The binder covers a threonine-rich stretch of β-strands on its target, together with the neighbouring loops and a lysine-bearing C-terminal tail. The target is a DUF2187 domain-containing protein from Lactobacillaceae, possibly one domain of it, and the binder is a 118-residue nanobody. Every structure and outcome here is a computed prediction, with no experiment behind it.

Target sequence: MDKENLNIGDIVTGKVNEDLESAFTGTVEKVYENSALVTITDFDAVDKANVSELNNKIVVNLKQLKAAKTK

Starting nanobody: EVQLQASGGGLVQPGGSLRLSCAASGITISDYTMSWYRQAPGKQREVVATIPRDGGTYYQDSVEGRFTISRDMAKNTVYLQMNSLKPEDTAVYFCNALYTTDDFDQYWGQGTQVTVSS

In silico complex, binder last:
Amino acid sequence: MDKENLNIGDIVTGKVNEDLESAFTGTVEKVYENSALVTITDFDAVDKANVSELNNKIVVNLKQLKAAKTK
Amino acid sequence: EVQLQASGGGLVQPGGSLRLSCAASGITISDYTMSWYRQAPGKQREVVATIPRDGGTYYQDSVEGRFTISRDMAKNTVYLQMNSLKPEDTAVYFCNALYTTDDFDQYWGQGTQVTVSS
Repeated sequence: MDKENLNIGDIVTGKVNEDLESAFTGTVEKVYENSALVTITDFDAVDKANVSELNNKIVVNLKQLKAAKTK
Repeated sequence: EVQLQASGGGLVQPGGSLRLSCAASGITISDYTMSWYRQAPGKQREVVATIPRDGGTYYQDSVEGRFTISRDMAKNTVYLQMNSLKPEDTAVYFCNALYTTDDFDQYWGQGTQVTVSS
């Protein structure tokens, strides 16, 4: 997704290649040029130890994020 | 059709307690990840607490140990018990319902104002 379409406080889902096995959900805390800092709030139990190690924070490339659709 | 009705805000002194309620209609809360967010004037909206369908409950570091998110399935209602309130907790609090399995849709409730002041 594009930087212009992402705002702090937005709810996103992401999937990364290394740090976590499964898709996760979180809230955008900061937006950078090509990535965002996401506070992870919902994740698969398989990733519990890694999420704890990350202190519920992960930097994710914008191309790997999808924003929740507000109804 | 879908409504999230937030209530329970108010003015309280430091050290006091409030319980926020988010009554849901048009959805069944057990199918959703339910969260409380807050936004203070001039600040970014931030997640306060999240109770997923399964897995572990999330709390922001600044509220952990003071706030408790819970739900009552019979009343289809989510709560935020806020204890030991501080002036920095002053904000509008919003309830959010997130459907994570298909279209990744969310619903927002109207905010409820919490003011912690002497």

Numbering runs sequentially along each chain, without an antibody scheme. At the outset, the nanobody's framework lies against the target's Ile8, Gly9, Ile11 and Thr27, CDR1 and CDR2 meet the region around Thr41 and Asp42, and CDR3 runs alongside the tail. Each mutant is made from the running best, initially this design, and compared with it. Substitutions are always in the nanobody.

## Mutant 1

In Tyr58→Arg/Phe104→Pro/Asp105→Arg, the original CDR2 tyrosine rests on the target's Thr39, Thr41 and Asn56. In CDR3, Phe104 lies against target residues Val12, Thr13, Thr25, Ala67 and Ala68 and hydrogen-bonds backbone to backbone with Lys69, while Asp105 forms a salt bridge with Lys71.

When these substitutions are introduced, predicted binding is greatly weakened, and no reliable complex emerges. Proline lacks a backbone amide hydrogen and arginine would face a like charge at Lys71, so either could disturb the pairing with the tail.

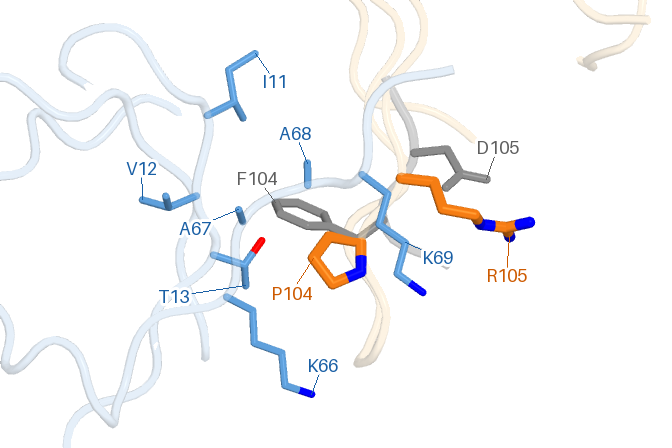
Phe104→Pro and Asp105→Arg near target Thr13, Ala68 and Lys69, with old side chains gray, new ones orange and target residues blue. Dashes in these pictures mark polar contacts in a single prediction; the text goes by what most predictions agree on, which may be fewer bonds.

## Mutant 2

Pro52→Gly/Tyr58→Pro/Leu98→Ser replaces residues that touch the target's Asp42, its Thr39/Thr41/Asn56 patch and its Ile11, respectively.

The predicted verdict is a severely impaired binder, with no dependable placement on the target. Each new side chain is smaller, so lost packing is a plausible cause, though the effects cannot be separated.

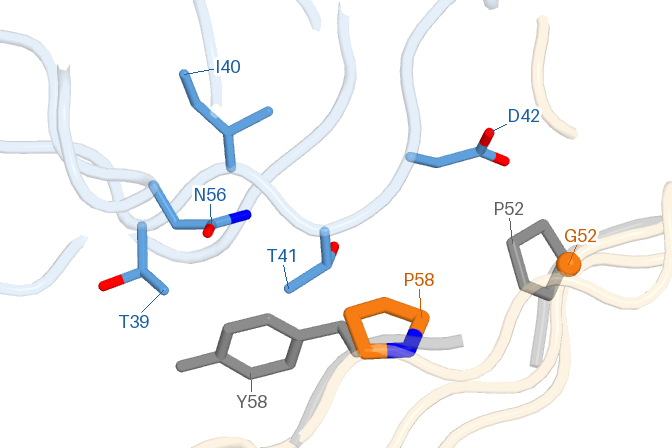
Tyr58→Pro and Pro52→Gly, overlaid on the earlier pose, near target Thr39, Thr41 and Asp42.

## Mutant 3

Tyr58→Asp/Phe104→Ile exchanges the aromatic rings lying on the target's Thr41 and Thr13 patches.

According to the structural model, binding decreases sharply and the docking becomes uncertain. Aspartate may bring a poorly solvated charge against the threonines, and isoleucine covers less surface than phenylalanine.

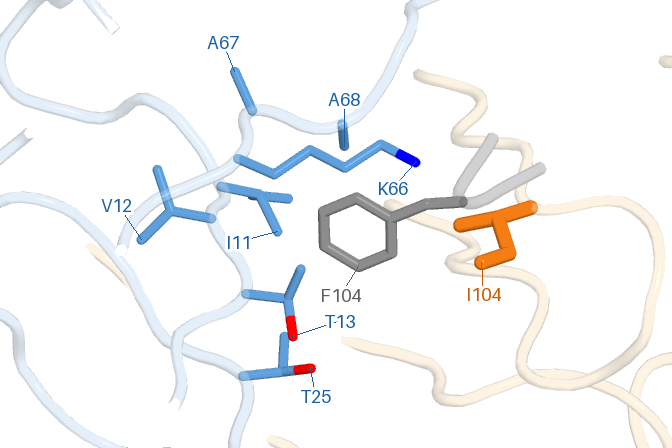
Phe104→Ile, overlaid on the earlier pose, near target Val12, Thr13 and Ala68.

## Mutant 4

Tyr58→Pro/Phe104→Leu alters the same residues, which cover the target's Thr39/Thr41/Asn56 patch and the surface between Thr13 and Ala68.

With this pair in place, predicted binding is much weaker and no convincing complex forms. Leucine preserves hydrophobicity, but proline may distort the backbone at 58, which prevents a separate judgement of leucine.

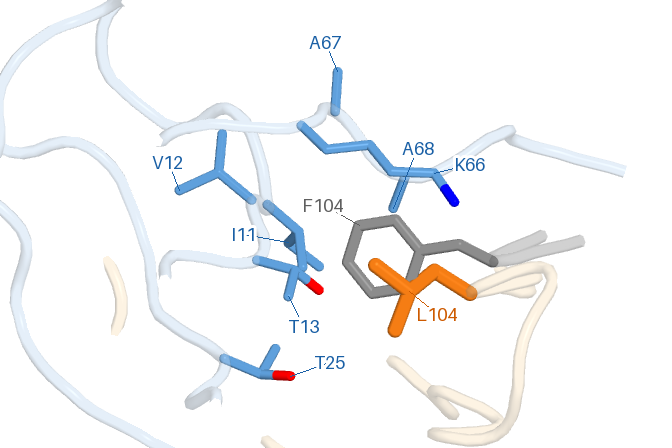
Phe104→Leu near target Val12, Thr13 and Ala68.

## Mutant 5

Gln106→Asn shortens a CDR3 side chain by one methylene. The glutamine touches the target's Ala68, hydrogen-bonds to Thr70, and pairs through its backbone with Lys69 and Lys71.

The model's verdict is a heavily impaired binder whose position cannot be trusted. In this setting, the shorter amide may fail to reach its partner while the backbone stays paired with the tail.

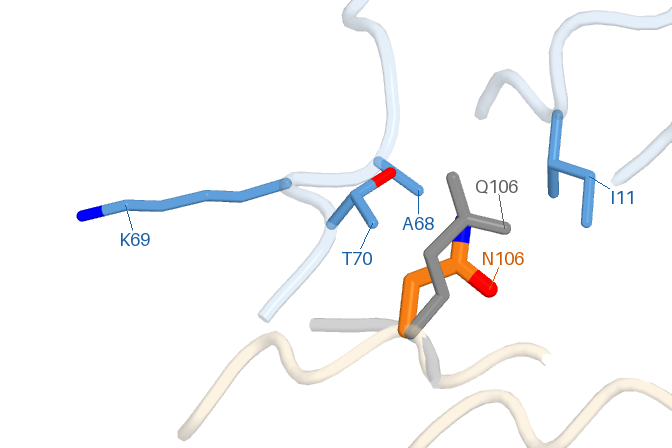
Gln106→Asn, overlaid on the earlier pose, beside target Ala68, Lys69 and Thr70.

## Mutant 6

Leu98→Phe/Phe104→Thr changes the CDR3 leucine on the target's Ile11 and the ring beside its Thr13 and Ala68.

In the model, binding falls steeply, leaving no well-defined complex. Crowding at 98 or reduced nonpolar coverage at 104 could be responsible.

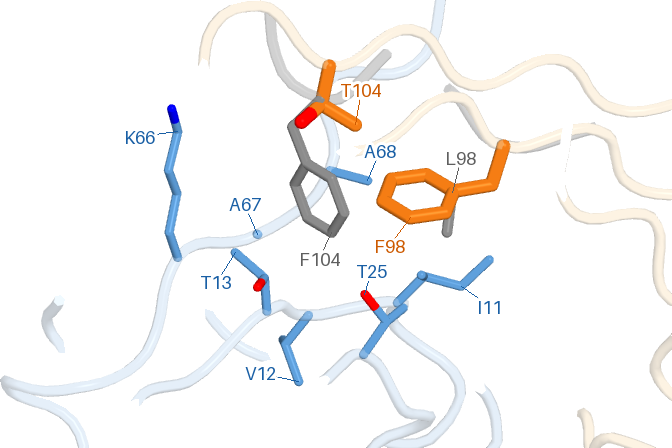
Phe104→Thr and Leu98→Phe, overlaid on the earlier pose, near target Ile11, Thr13 and Thr25.

## Mutant 7

In Pro52→Leu/Thr100→Val/Asp105→Asn, the proline touches the target's Asp42, the CDR3 threonine only grazes Thr25 and Asp42, and the aspartate pairs with Lys71.

Introducing these substitutions greatly weakens predicted binding, and the docking is unresolved. Asparagine cannot form the salt bridge and valine removes a hydroxyl near polar partners, either of which may contribute.

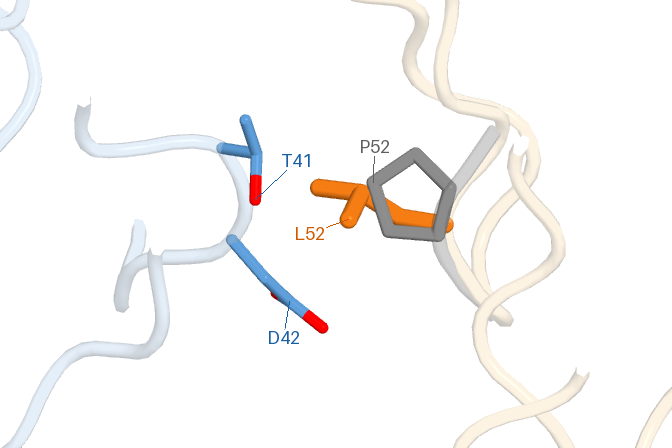
Pro52→Leu, overlaid on the earlier pose, beside target Thr41 and Asp42.

## Mutant 8

Thr33→Val/Thr100→Tyr/Gln106→Met replaces a CDR1 threonine hydrogen-bonded to the target's Asp42, the threonine at the edge of Thr25 and Asp42, and the glutamine bonded to Thr70.

The computed verdict is a badly impaired binder without a credible binding mode. Valine and methionine give up the old side-chain hydrogen bonds, and tyrosine may be too bulky.

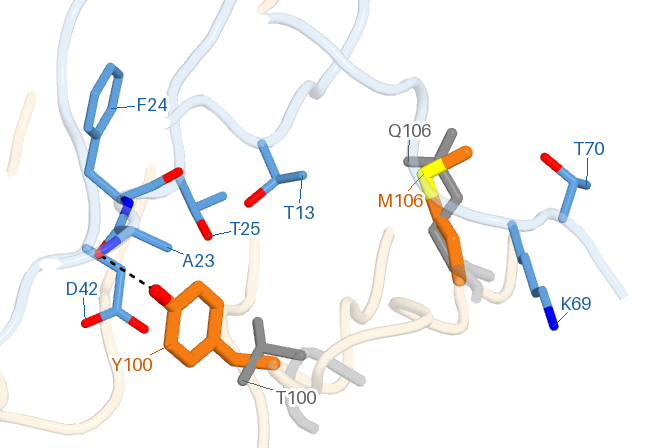
Gln106→Met and Thr100→Tyr near target Thr25, Asp42 and Thr70.

## Mutant 9

Phe104→Val changes only the residue that spans the target's Val12, Thr13, Thr25, Ala67 and Ala68.

According to the model, binding decreases greatly and no reliable pose remains. The starting interface apparently depends on the ring's broad coverage, which valine alone does not replace.

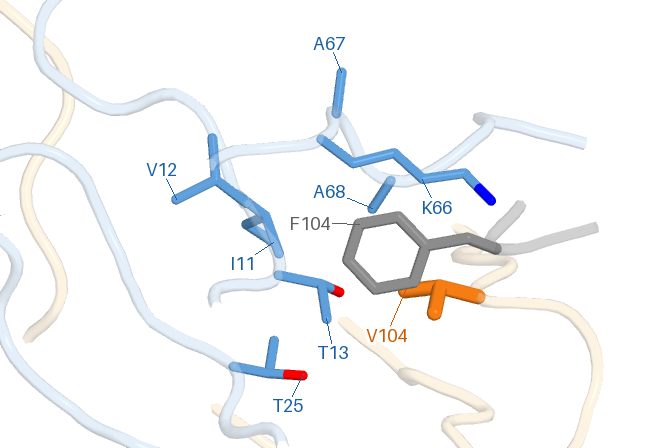
Phe104→Val near target Thr13, Thr25 and Ala68.

## Mutant 10

Tyr58→Arg/Asn96→Leu/Phe104→Ser changes the rings on the target's Thr41 and Thr13 patches, plus a CDR3 asparagine that just brushes Ile11.

Once these are introduced, predicted binding is far weaker, with no settled orientation. Losing both rings probably outweighs any packing that leucine could add.

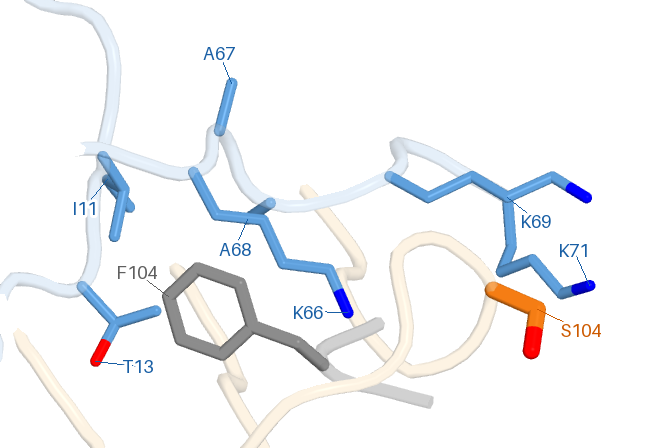
Phe104→Ser, overlaid on the earlier pose, near target Ile11, Thr13 and Ala68.

## Mutant 11

Tyr58→Leu changes only the side chain resting on the target's Thr39, Thr41 and Asn56.

The predicted verdict is a much poorer binder. Leu58 keeps Thr41 but loses Thr39 and Asn56, suggesting that it lacks the reach for this patch. Elsewhere, the nanobody's Phe104 gains contact with target Ile11, and its Arg45 stops packing against Gly9.

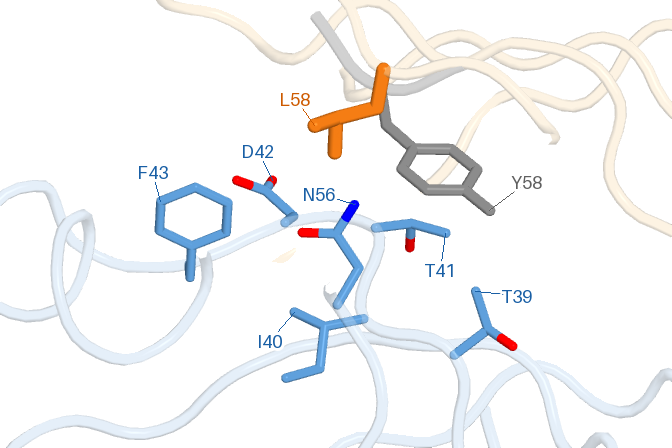
Tyr58→Leu near target Thr39, Thr41 and Asn56.

## Mutant 12

Tyr99→Ile replaces a CDR3 residue that has no persistent contact with the target.

According to the model, binding increases, and this mutant becomes the running best. Ile99 makes no steady contact either, and the nanobody's Arg45 loses its packing on target Gly9, so the contacts do not explain the gain. The β-branched residue might help shape CDR3.

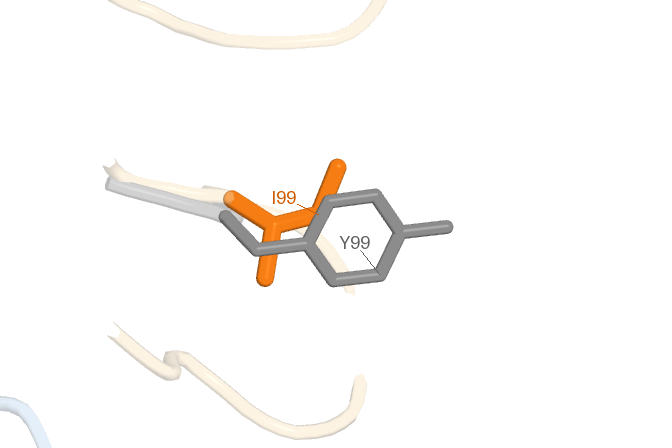
Tyr99→Ile, with no target residue close enough to be drawn.

## Mutant 13

Gln106→Asn is now made alongside Ile99, again shortening the residue that lies along the target's tail and bonds to Thr70.

In this background, predicted binding is greatly weakened and the complex is poorly defined. Ile99 does not appear to compensate for the shorter reach.

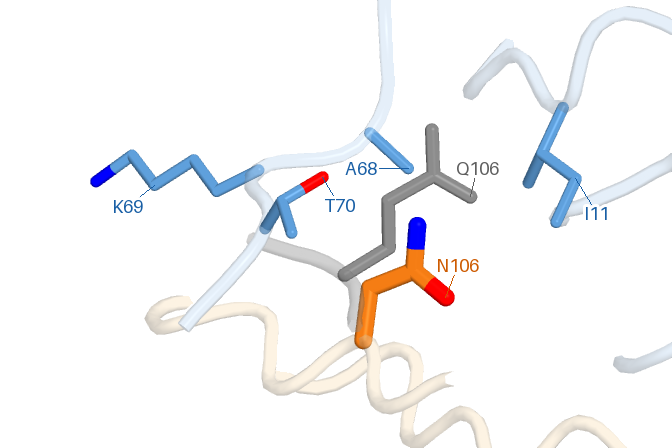
Gln106→Asn beside target Ala68, Lys69 and Thr70.

## Mutant 14

Thr50→Tyr/Phe104→Leu replaces a CDR2 threonine packed against the target's Thr41 and the ring whose contacts now include Ile11 as well as Thr13 and Ala68.

The modelled verdict is a strongly impaired binder lacking a trustworthy pose. Tyrosine may crowd Thr41, while leucine may cover less of the ring's patch.

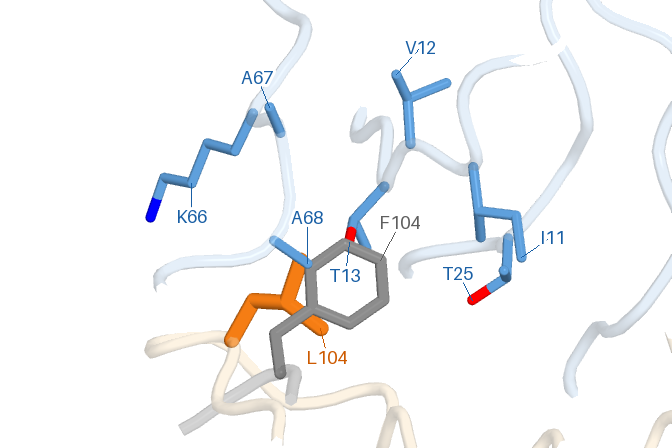
Phe104→Leu near target Ile11, Thr13 and Ala68.

## Mutant 15

Tyr58→Met/Phe104→Val/Gln106→Asn changes the tyrosine on the target's Thr39, Thr41 and Asn56, the phenylalanine between Ile11 and Ala68, and the glutamine bonded to Thr70.

The structural model indicates increased binding, and all three substitutions join Ile99 in the running best. Met58 reaches the target's Thr41 and Asn56, and Val104 retains Ala68. Asn106 hydrogen-bonds to the backbone of Ala68, touches Thr70 and keeps the backbone pairing with Lys71. The nanobody's Thr33 gains Thr41, its Arg45 regains Gly9, and its Val47 shifts from Thr41 to Thr39.

Val104 and Asn106 each fared far worse as single substitutions. Shrinking both may let CDR3 settle differently against the tail, although Met58 and the Ile99 background could also contribute. Effects at an interface need not add up.

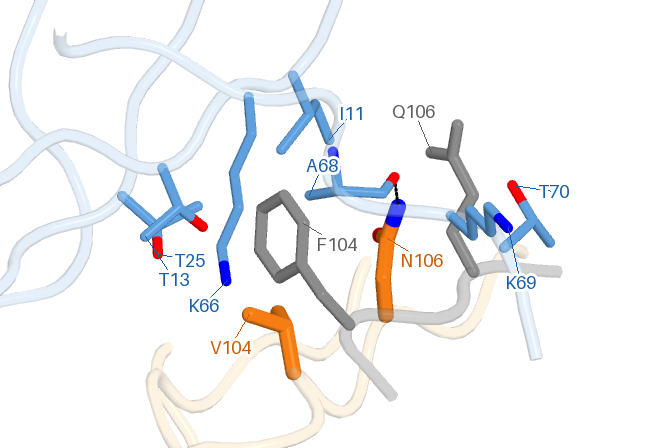
Phe104→Val and Gln106→Asn near target Thr13, Ala68 and Thr70.

## Mutant 16

In Asn96→Met/Asp105→Trp/Tyr107→Gln, the asparagine is only marginally in touch with the target's Ile11. The CDR3 aspartate and tyrosine both lie against Lys71, the former making a salt bridge.

When these changes enter the running best, predicted binding drops sharply and no clear pose survives. Removing both the counter-charge and the ring beside Lys71 probably loosens the hold on the tail.

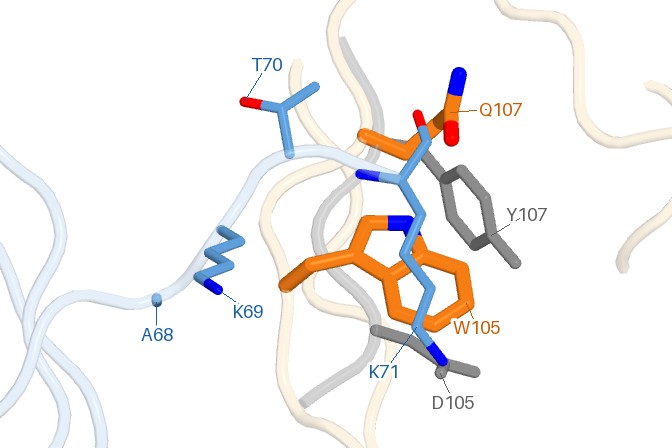
Asp105→Trp and Tyr107→Gln, overlaid on the earlier pose, near target Thr70 and Lys71.

## Mutant 17

Thr33→Ser/Pro52→Phe replaces the threonine that touches the target's Thr41 and hydrogen-bonds to Asp42, and the proline that now rests on Phe43.

The predicted verdict is an improved binder, and both substitutions are carried forward. Ser33 keeps the Asp42 bond and adds one to the backbone of Thr41, while Phe52 spreads across Thr41, Asp42 and Phe43. A smaller hydroxyl residue beside a broader ring plausibly fits better, but neither is tested alone.

Other nanobody contacts adjust: Met58 moves from Thr41 to Thr39, Leu98 leaves Ile11 and gains Thr41, Thr100 bonds to the backbone of Thr25, and Asp54 stops packing on Lys48.

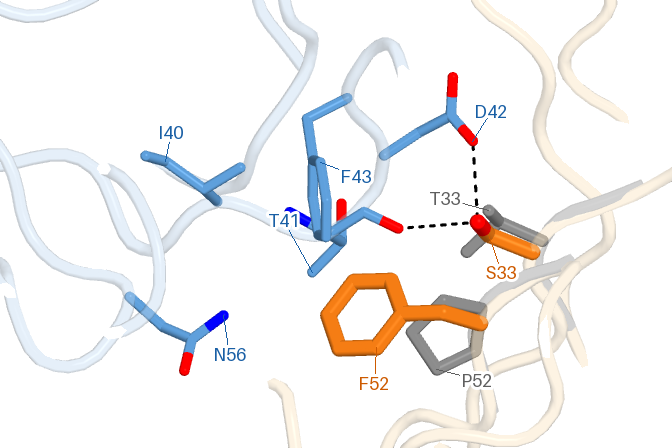
Pro52→Phe and Thr33→Ser near target Thr41, Asp42 and Phe43.

## Mutant 18

Ser33→Pro/Leu98→His changes the serine bonded to the target's Thr41 and Asp42 and the leucine now nestled against Thr25, Thr41 and Asp42.

According to the model, binding decreases markedly and the placement becomes unreliable. Proline removes the hydroxyl, and polar histidine may suit the leucine's site poorly.

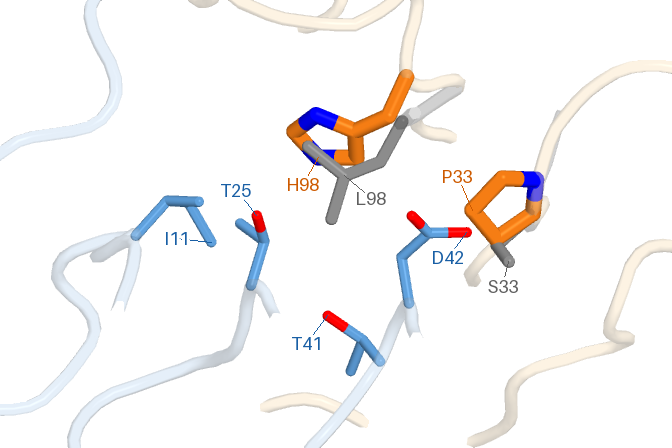
Leu98→His and Ser33→Pro, overlaid on the earlier pose, near target Thr25, Thr41 and Asp42.

## Mutant 19

Phe52→Asn/Asp103→Trp/Asp105→Tyr replaces the ring over the target's Thr41, Asp42 and Phe43 and both CDR3 aspartates that form salt bridges with Lys71.

With these substitutions, predicted binding is greatly weakened. Asn52 retains only Phe43, while Trp103 lies on Lys69 and Tyr105 on Lys71. The nanobody's Met58 trades Thr39 for Thr41 and Phe43, its Tyr37 loses packing on Ile11, and its Leu98 loses Thr41. Aromatic contact with the lysines seems unable to offset the lost charge pairs and the reduced coverage at 52.

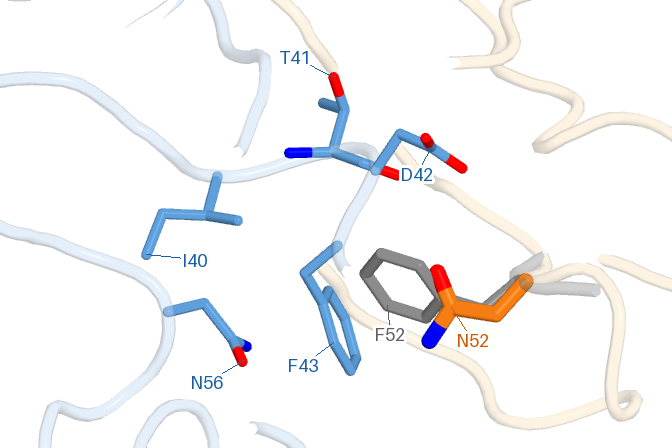
Phe52→Asn near target Thr41, Asp42 and Phe43.

## What the target asks of a binder

The overall best is mutant 17, carrying Thr33→Ser/Pro52→Phe/Tyr58→Met/Tyr99→Ile/Phe104→Val/Gln106→Asn. Its interface is modelled with confidence, and it is predicted to bind far better than the starting design.

Final nanobody: EVQLQASGGGLVQPGGSLRLSCAASGITISDYSMSWYRQAPGKQREVVATIFRDGGTMYQDSVEGRFTISRDMAKNTVYLQMNSLKPEDTAVYFCNALITTDDVDNYWGQGTQVTVSS

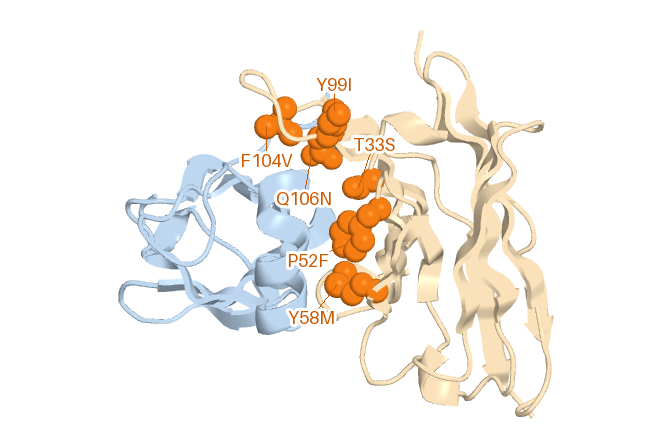
The final complex, with the target pale blue, the binder pale orange and side chains that differ from the start as orange spheres.

Around the target's Asp42, the predictions favor hydrogen-bond donors and positive charge, supplied by the nanobody's Ser33, Thr100 and Arg53, with its Asp54 pairing with nearby Lys48. The adjoining surface suits nonpolar cover: a ring at 52 over Thr41 and Phe43, leucine at 98 against Thr25 and Thr41, and a side chain at 58 long enough to reach Asn56. The nanobody's Tyr37, Gln44, Arg45, Val47 and Trp108 provide framework contacts, whose alternatives remain untested.

At the tail, the predictions favor backbone pairing, aspartates at 103 and 105, and tyrosine at 107, all engaging the target's Lys71. Positions 104 and 106 are best treated together, since valine and asparagine are favored only jointly, in the presence of Met58 and Ile99. Isoleucine at 99 is preferred to tyrosine despite making no steady contact.

The predictions argue against shortening 104 or 106 alone and against leucine at 58. With less certainty, because the changes come in groups, they also disfavor removing the acids beside Lys71, losing the hydroxyls near Asp42, adding bulk at 50, and placing charge or proline at 58.